Editing a minibinder against a KOW domain-containing protein

The target is a KOW domain-containing protein, or possibly one domain of it.

Target sequence: MNVGSKVLITEGPHSGKRGRVASVRNRTHLNPYTLYVKVYGPVIRYLWFMEDEVRADLVKSDPIGKADSVNHPSHYTWLPNGLEVIDLTEHMNFNRGNAVKYIARAGRKSKATELEDLKKARWYIEREIFRMEAS

Starting binder: GEEEEEESSAARLAIYSSAIEQIISIVWNYRRRRRAGDRREARKQFKKDIKQAKKFLRKQKKKSKNPDAKRFFKDLIKLLDLLEKQ

Computed backbone of the complex, before any changes:
Amino acid sequence: MNVGSKVLITEGPHSGKRGRVASVRNRTHLNPYTLYVKVYGPVIRYLWFMEDEVRADLVKSDPIGKADSVNHPSHYTWLPNGLEVIDLTEHMNFNRGNAVKYIARAGRKSKATELEDLKKARWYIEREIFRMEAS
Amino acid sequence: GEEEEEESSAARLAIYSSAIEQIISIVWNYRRRRRAGDRREARKQFKKDIKQAKKFLRKQKKKSKNPDAKRFFKDLIKLLDLLEKQ
Repeated sequence: MNVGSKVLITEGPHSGKRGRVASVRNRTHLNPYTLYVKVYGPVIRYLWFMEDEVRADLVKSDPIGKADSVNHPSHYTWLPNGLEVIDLTEHMNFNRGNAVKYIARAGRKSKATELEDLKKARWYIEREIFRMEAS
Repeated sequence: GEEEEEESSAARLAIYSSAIEQIISIVWNYRRRRRAGDRREARKQFKKDIKQAKKFLRKQKKKSKNPDAKRFFKDLIKLLDLLEKQ
């Protein structure tokens, strides 16, 4: 599975939905979720999957131009406060996740780095737009 | 939960995701409109979209009781300012 691959989700609460791979990361011992997938439905969602939870989808399924509203299932609840950002970013592609990370970090570490962190968030938003234009 | 009416973790996650998606949509639409040829009109609409997004974010910040959420919305507003200056 590569970035841009069309997939059908085959396991879990999103089984039967179609999607497109937005990002791929290396598997680790602690995190087997390697595929960040744009999942199509009444609400477009970006979610992480293991490779065996999806398969190639030969049917065209990529609706364009949808502005997302995010609806997160309540049974995937947040870990304690300090892990809240990680829960969000784990369900996003690399660019969107890093944008969130740097926004959440801005000003918390020190006031002196607030602008640098916001500029990094801006950079990742611009990278995501570039990725979307190339697809 | 019902006991935590102000801002559950799940509700915050949904709002954060929506805010990020809105910012991406604003930048995407600006670049698309600019490419379509009328750069002054694209810029004008971009500024309108940013103003509307800031209004929404200020409302969310005001409603939030969690200091981390308030700061996150504040920083999104600052990010919109950086994007507008370009």

All structures and binding effects here are model predictions, and experiments might show something different.

The first step is Y16I, in the binder's first helix, and its predicted consequence for complex formation is a large gain. The starting design cannot be placed reliably on the target, whereas I16 now settles against target W78 and L88. A compact, purely hydrophobic side chain may fit these neighbours better than a bulky phenol. This design becomes the incumbent, the best so far.

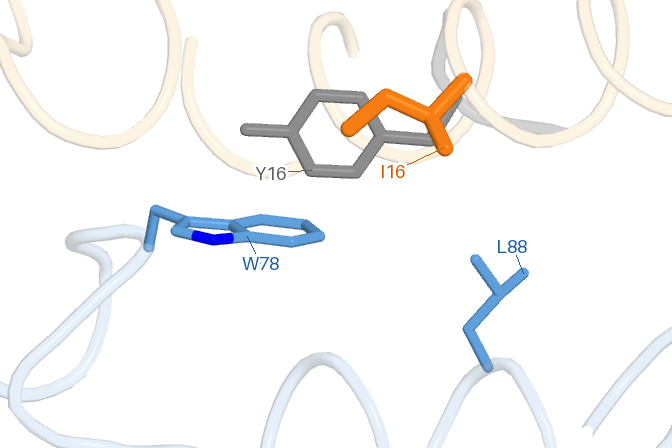
Y16I beside target W78 and L88, with the old side chain gray, the new one orange and target residues blue. Throughout, dashed lines are the polar contacts of just the one model drawn; the text follows the consensus of the predictions, so the two can differ.

Next, D68E in the third helix likely disfavors complex formation strongly. Binder D68 rests against target W78 and forms a salt bridge with target R108. Glutamate keeps the charge, yet no reliable pose remains, so its extra methylene may misplace the carboxylate. The incumbent stands.

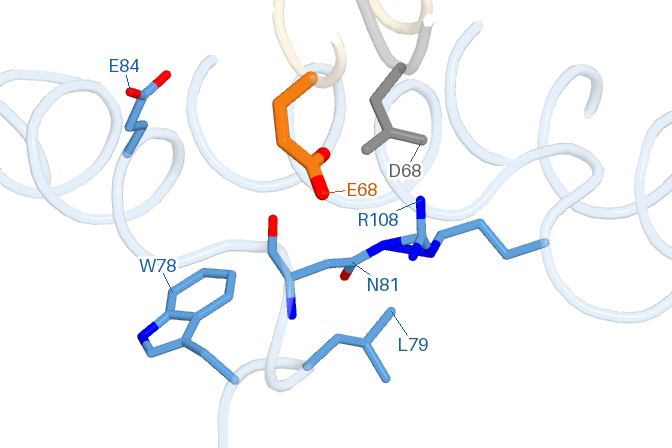
D68E with target W78, L79, N81, E84 and R108.

If you make E7Q in the loop before the first helix, predicted binding stays put. Neither side chain holds a steady contact, so the lost charge seems unimportant. Elsewhere, binder L82 gains target L115 while binder L79 loses target I125. The edit is not kept.

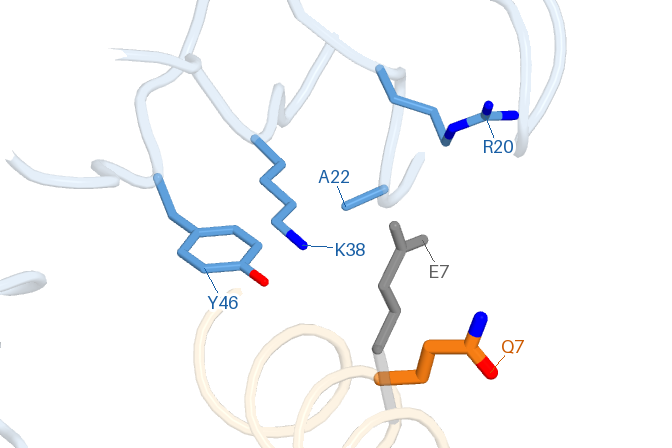
E7Q with target R20, A22, K38 and Y46.

Pairing D68I with F72Y in the third helix brings a predicted loss. I68 gives up both of aspartate's contacts. Binder F72 nestles among target W78, V100, I103 and A104, but Y72 keeps only A104 as the pose shifts. A hydroxyl may be unwelcome in this nonpolar patch, though either edit could be responsible. Both are dropped.

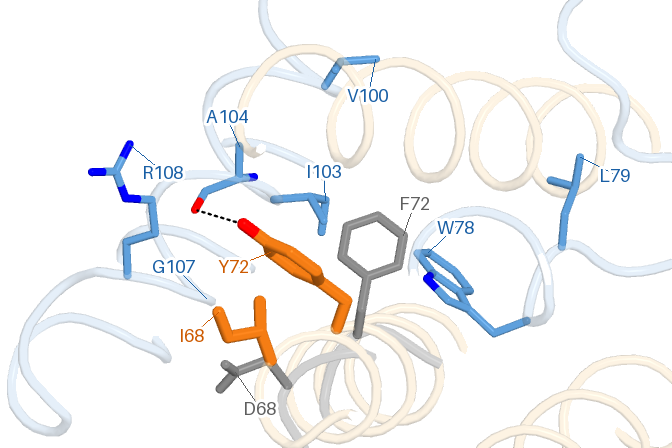
F72Y and D68I with target W78, V100, I103, A104 and R108.

S17Y, in the first helix, together with D68W likely disfavors binding. Binder S17 hydrogen-bonds to target W48, whereas Y17 lies against target M92 in a shifted pose. W68 meets target W78 and L79 but cannot make the salt bridge. The new aromatic contacts apparently do not repay what is lost, and the incumbent stays.

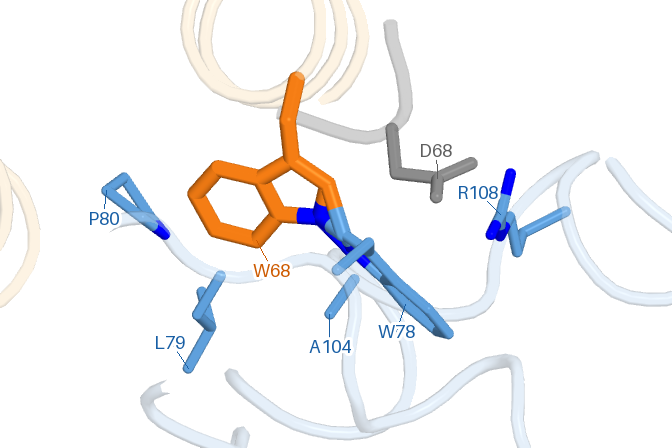
D68W with target W78, L79, P80, A104 and R108.

Make E7D and L82A together, and predicted binding goes down sharply, leaving no dependable pose. Binder E7 has no steady partner, while L82, late in the third helix, sits against target L118, K119 and R122. Lysine and arginine offer hydrocarbon stems that leucine can reach and alanine probably cannot. That makes L82A the likelier cause, although it is not tested alone. Neither edit is kept.

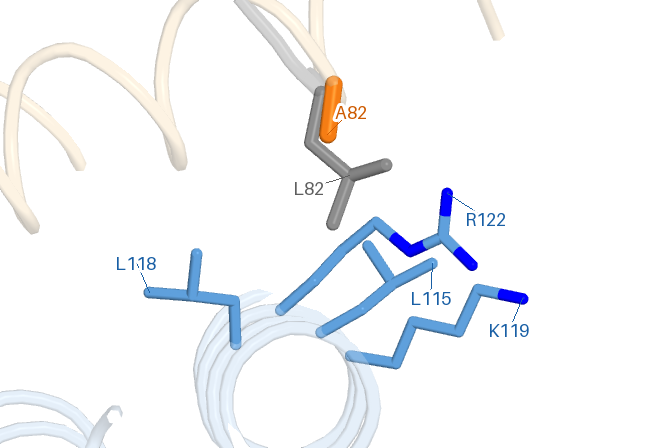
L82A, laid onto the earlier pose, with target L115, L118, K119 and R122.

For D68G with D75N, both in the third helix, the computed consequence is a large gain. Binder D75 touches target A106 but lies near target E114, a like charge. Neutral N75 leans on target I103 and hydrogen-bonds to the backbone of I103 and A106. G68 only grazes target N81 and L83, so the old salt bridge is dispensable here. The pose shifts, and binder E21 pairs with target R96. Trading repulsion for hydrogen bonds is a plausible explanation, but the edits share the credit. Both enter the new incumbent.

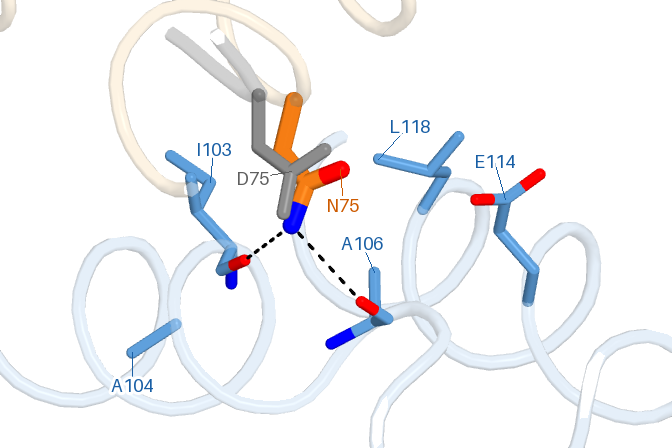
D75N with target I103, A104, A106, E114 and L118.

E7D with R71Q likely leaves complex formation unaffected. Position 7 still has no steady partner, which strengthens the earlier suspicion of L82A. In the third helix, binder R71 lies against target R108 despite their like charges, while Q71 merely brushes target A106. Relieved repulsion and lost contact may cancel. The incumbent is retained.

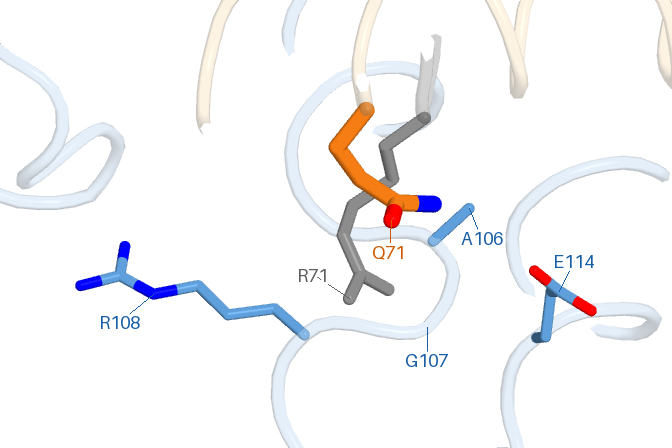
R71Q with target A106, G107, R108 and E114.

With E4D and L82I, expected binding holds level. Loop position 4 makes no steady contact either way. In a shifted pose, I82 keeps target L118 and R122 and exchanges K119 for L115, suggesting that this site accepts either shape of a sizeable aliphatic side chain. Neither edit is carried forward.

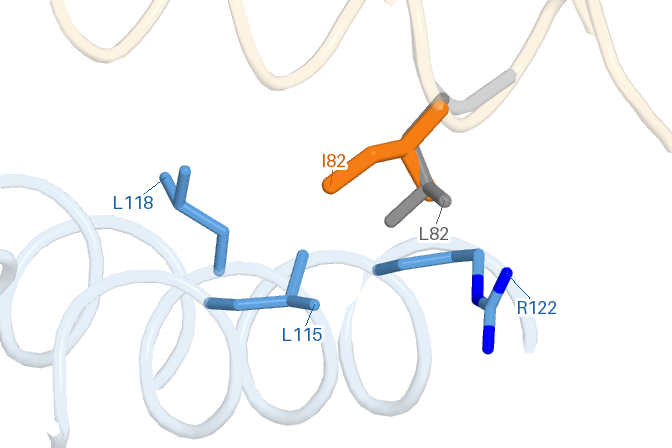
L82I with target L115, L118 and R122.

Combining I23Y in the first helix with P67N in the third gives a large predicted loss. Y23 presses on target I125, which I23 only skims, and N67 gives up proline's faint touch on target N81. The pose moves, separating binder F72 from target V100 and loosening binder N75's hold on target I103. The larger ring may pry the interface apart, though losing proline could also matter. The incumbent stands.

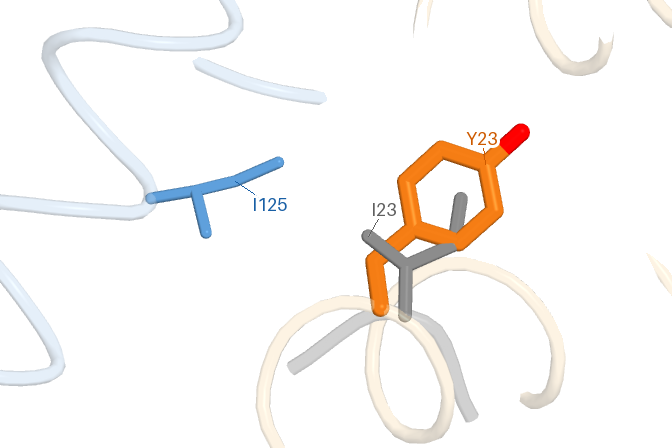
I23Y with target I125.

R12M with S17I, both in the first helix, likely favors complex formation. In the incumbent, R12 only grazes target L83, and S17 only grazes target M92. Now M12 fits against target P80, N81 and L83, and I17 rests on M92. As the pose adjusts, binder L13 and I16 leave target L88, with L13 reaching L83 and H91, and I16 reaching P80. Nonpolar side chains appear to suit this largely hydrophobic surface. Both edits join the incumbent.

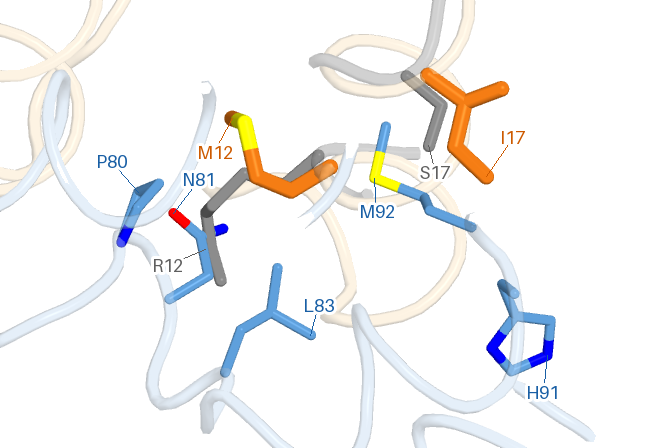
R12M and S17I with target P80, N81, L83, H91 and M92.

If you make E6A in the opening loop, modelled binding stays where it is. Neither residue steadily touches the target, so removing the charge has little to act on. The edit is left out.

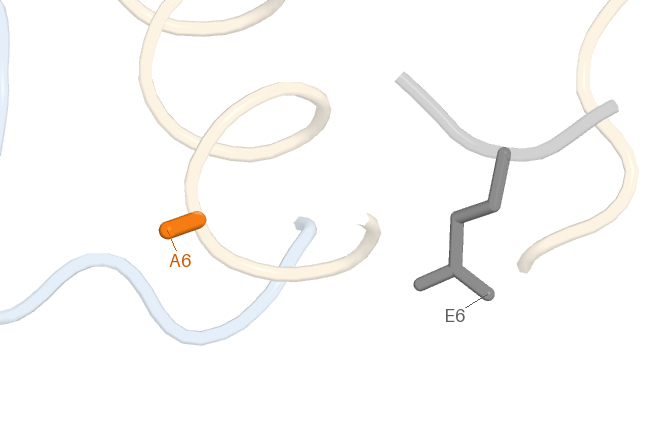
E6A, with no target residue close enough to be drawn.

P67S, early in the third helix, makes no predicted difference. In the current pose neither proline nor serine has a steady partner. Proline thus seems dispensable, which points tentatively to I23Y as the trouble in the earlier pair. The incumbent is unchanged.

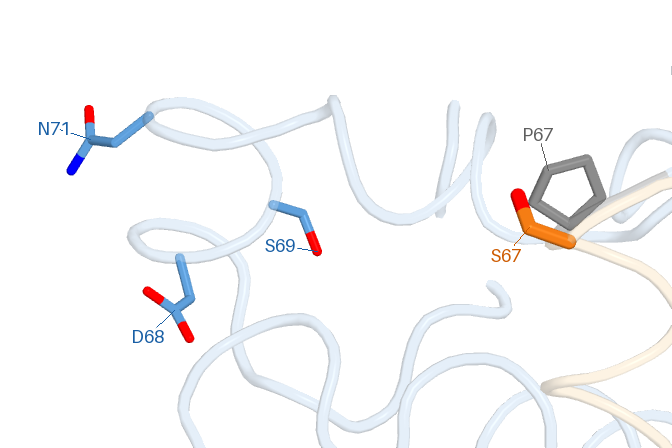
P67S with target D68, S69 and N71.

I16K with L76F likely weakens the complex greatly. Binder I16 lies against target P80 and V100, but K16 finds no steady contact. In the third helix, F76 touches target I103 just as L76 does. The pose shifts and binder M12 loses all its partners. A charge probably suits the nonpolar site at 16 poorly, though the added bulk at 76 may contribute. Both edits are discarded.

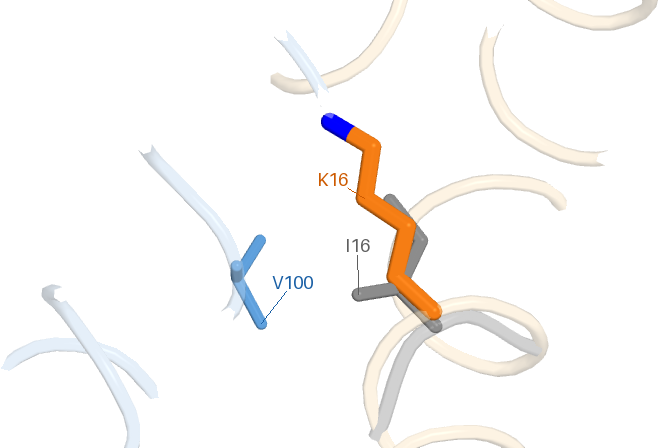
I16K with target V100.

Make M12N, and predicted binding goes down. Methionine spans target P80, N81 and L83, whereas the shorter, polar asparagine only brushes N81. The pose moves, and binder I20 loses target R96. This single edit supports a need for nonpolar reach at position 12, and M12 stays.

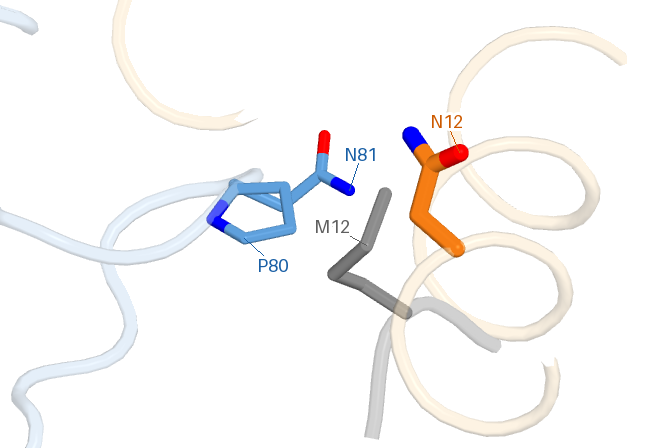
M12N with target P80 and N81.

For S9T with I20L, both in the first helix, the computed consequence is a loss. Binder S9 touches target Y46, and T9 does not. Binder I20 contacts target M92, R96 and V100, while L20 keeps only R96, and the shifted pose also loosens binder M12, L13 and I16. Side-chain branching may matter here, but the two edits cannot be separated. The incumbent stands.

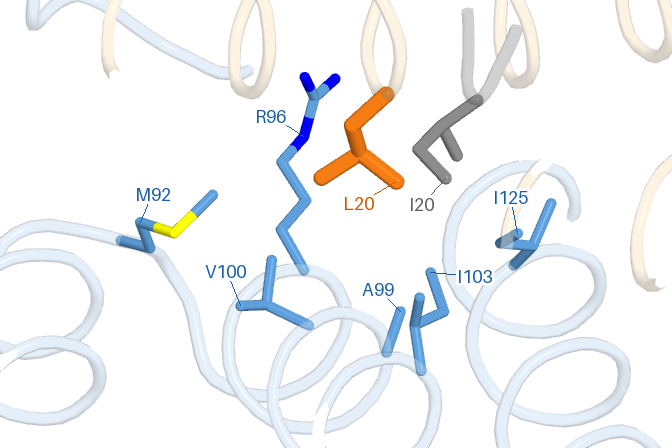
I20L with target M92, R96, A99, V100, I103 and I125.

The best design overall carries R12M, Y16I, S17I, D68G and D75N. It has a confidently modelled interface and is predicted to bind far better than the start.

Final binder: GEEEEEESSAAMLAIIISAIEQIISIVWNYRRRRRAGDRREARKQFKKDIKQAKKFLRKQKKKSKNPGAKRFFKNLIKLLDLLEKQ

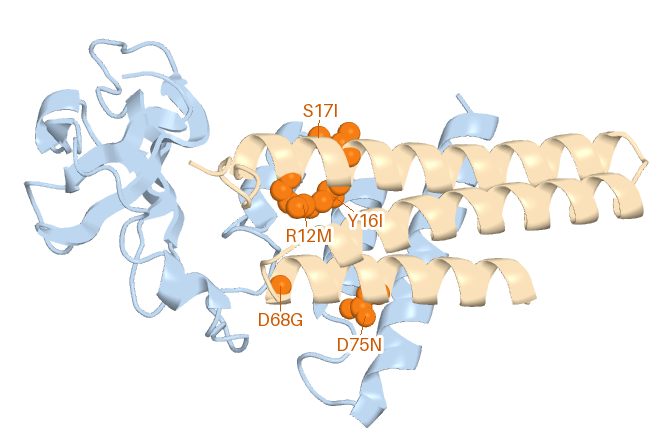
The final complex, with the target pale blue, the binder pale orange and side chains that differ from the start as orange spheres.

The predictions favor a binder that presents two largely hydrophobic helical faces. On the first helix, M12, L13, I16, I17 and I20 cover target P80, L83, H91, M92 and V100, favoring a long nonpolar side chain at 12 and branched aliphatic ones at the rest. Further along, binder I24, V27 and W28 gather around target I129 and M132, while binder E21 pairs with target R96, and binder R31 and R35 with target E133. These latter positions are not varied, so their support comes from the modelled structure alone.

On the third helix, the predictions favor phenylalanine at 72 against target P80, V100, I103 and A104, and a neutral amide at 75 for the backbone of target I103 and A106, obtained together with glycine at 68. Binder L76, L79, L82 and L83 continue the nonpolar face across target I103, L118, R122 and I125, with isoleucine tolerated at 82, and binder K78 pairs with target E114. Binder positions 4, 6, 7 and 67 appear permissive.

The clearest things to avoid are tyrosine at 16, glutamate at 68 and asparagine at 12. Paired edits also caution against lysine at 16, leucine at 20, tyrosine at 23 or 72, alanine at 82, and an acid at 75 facing target E114.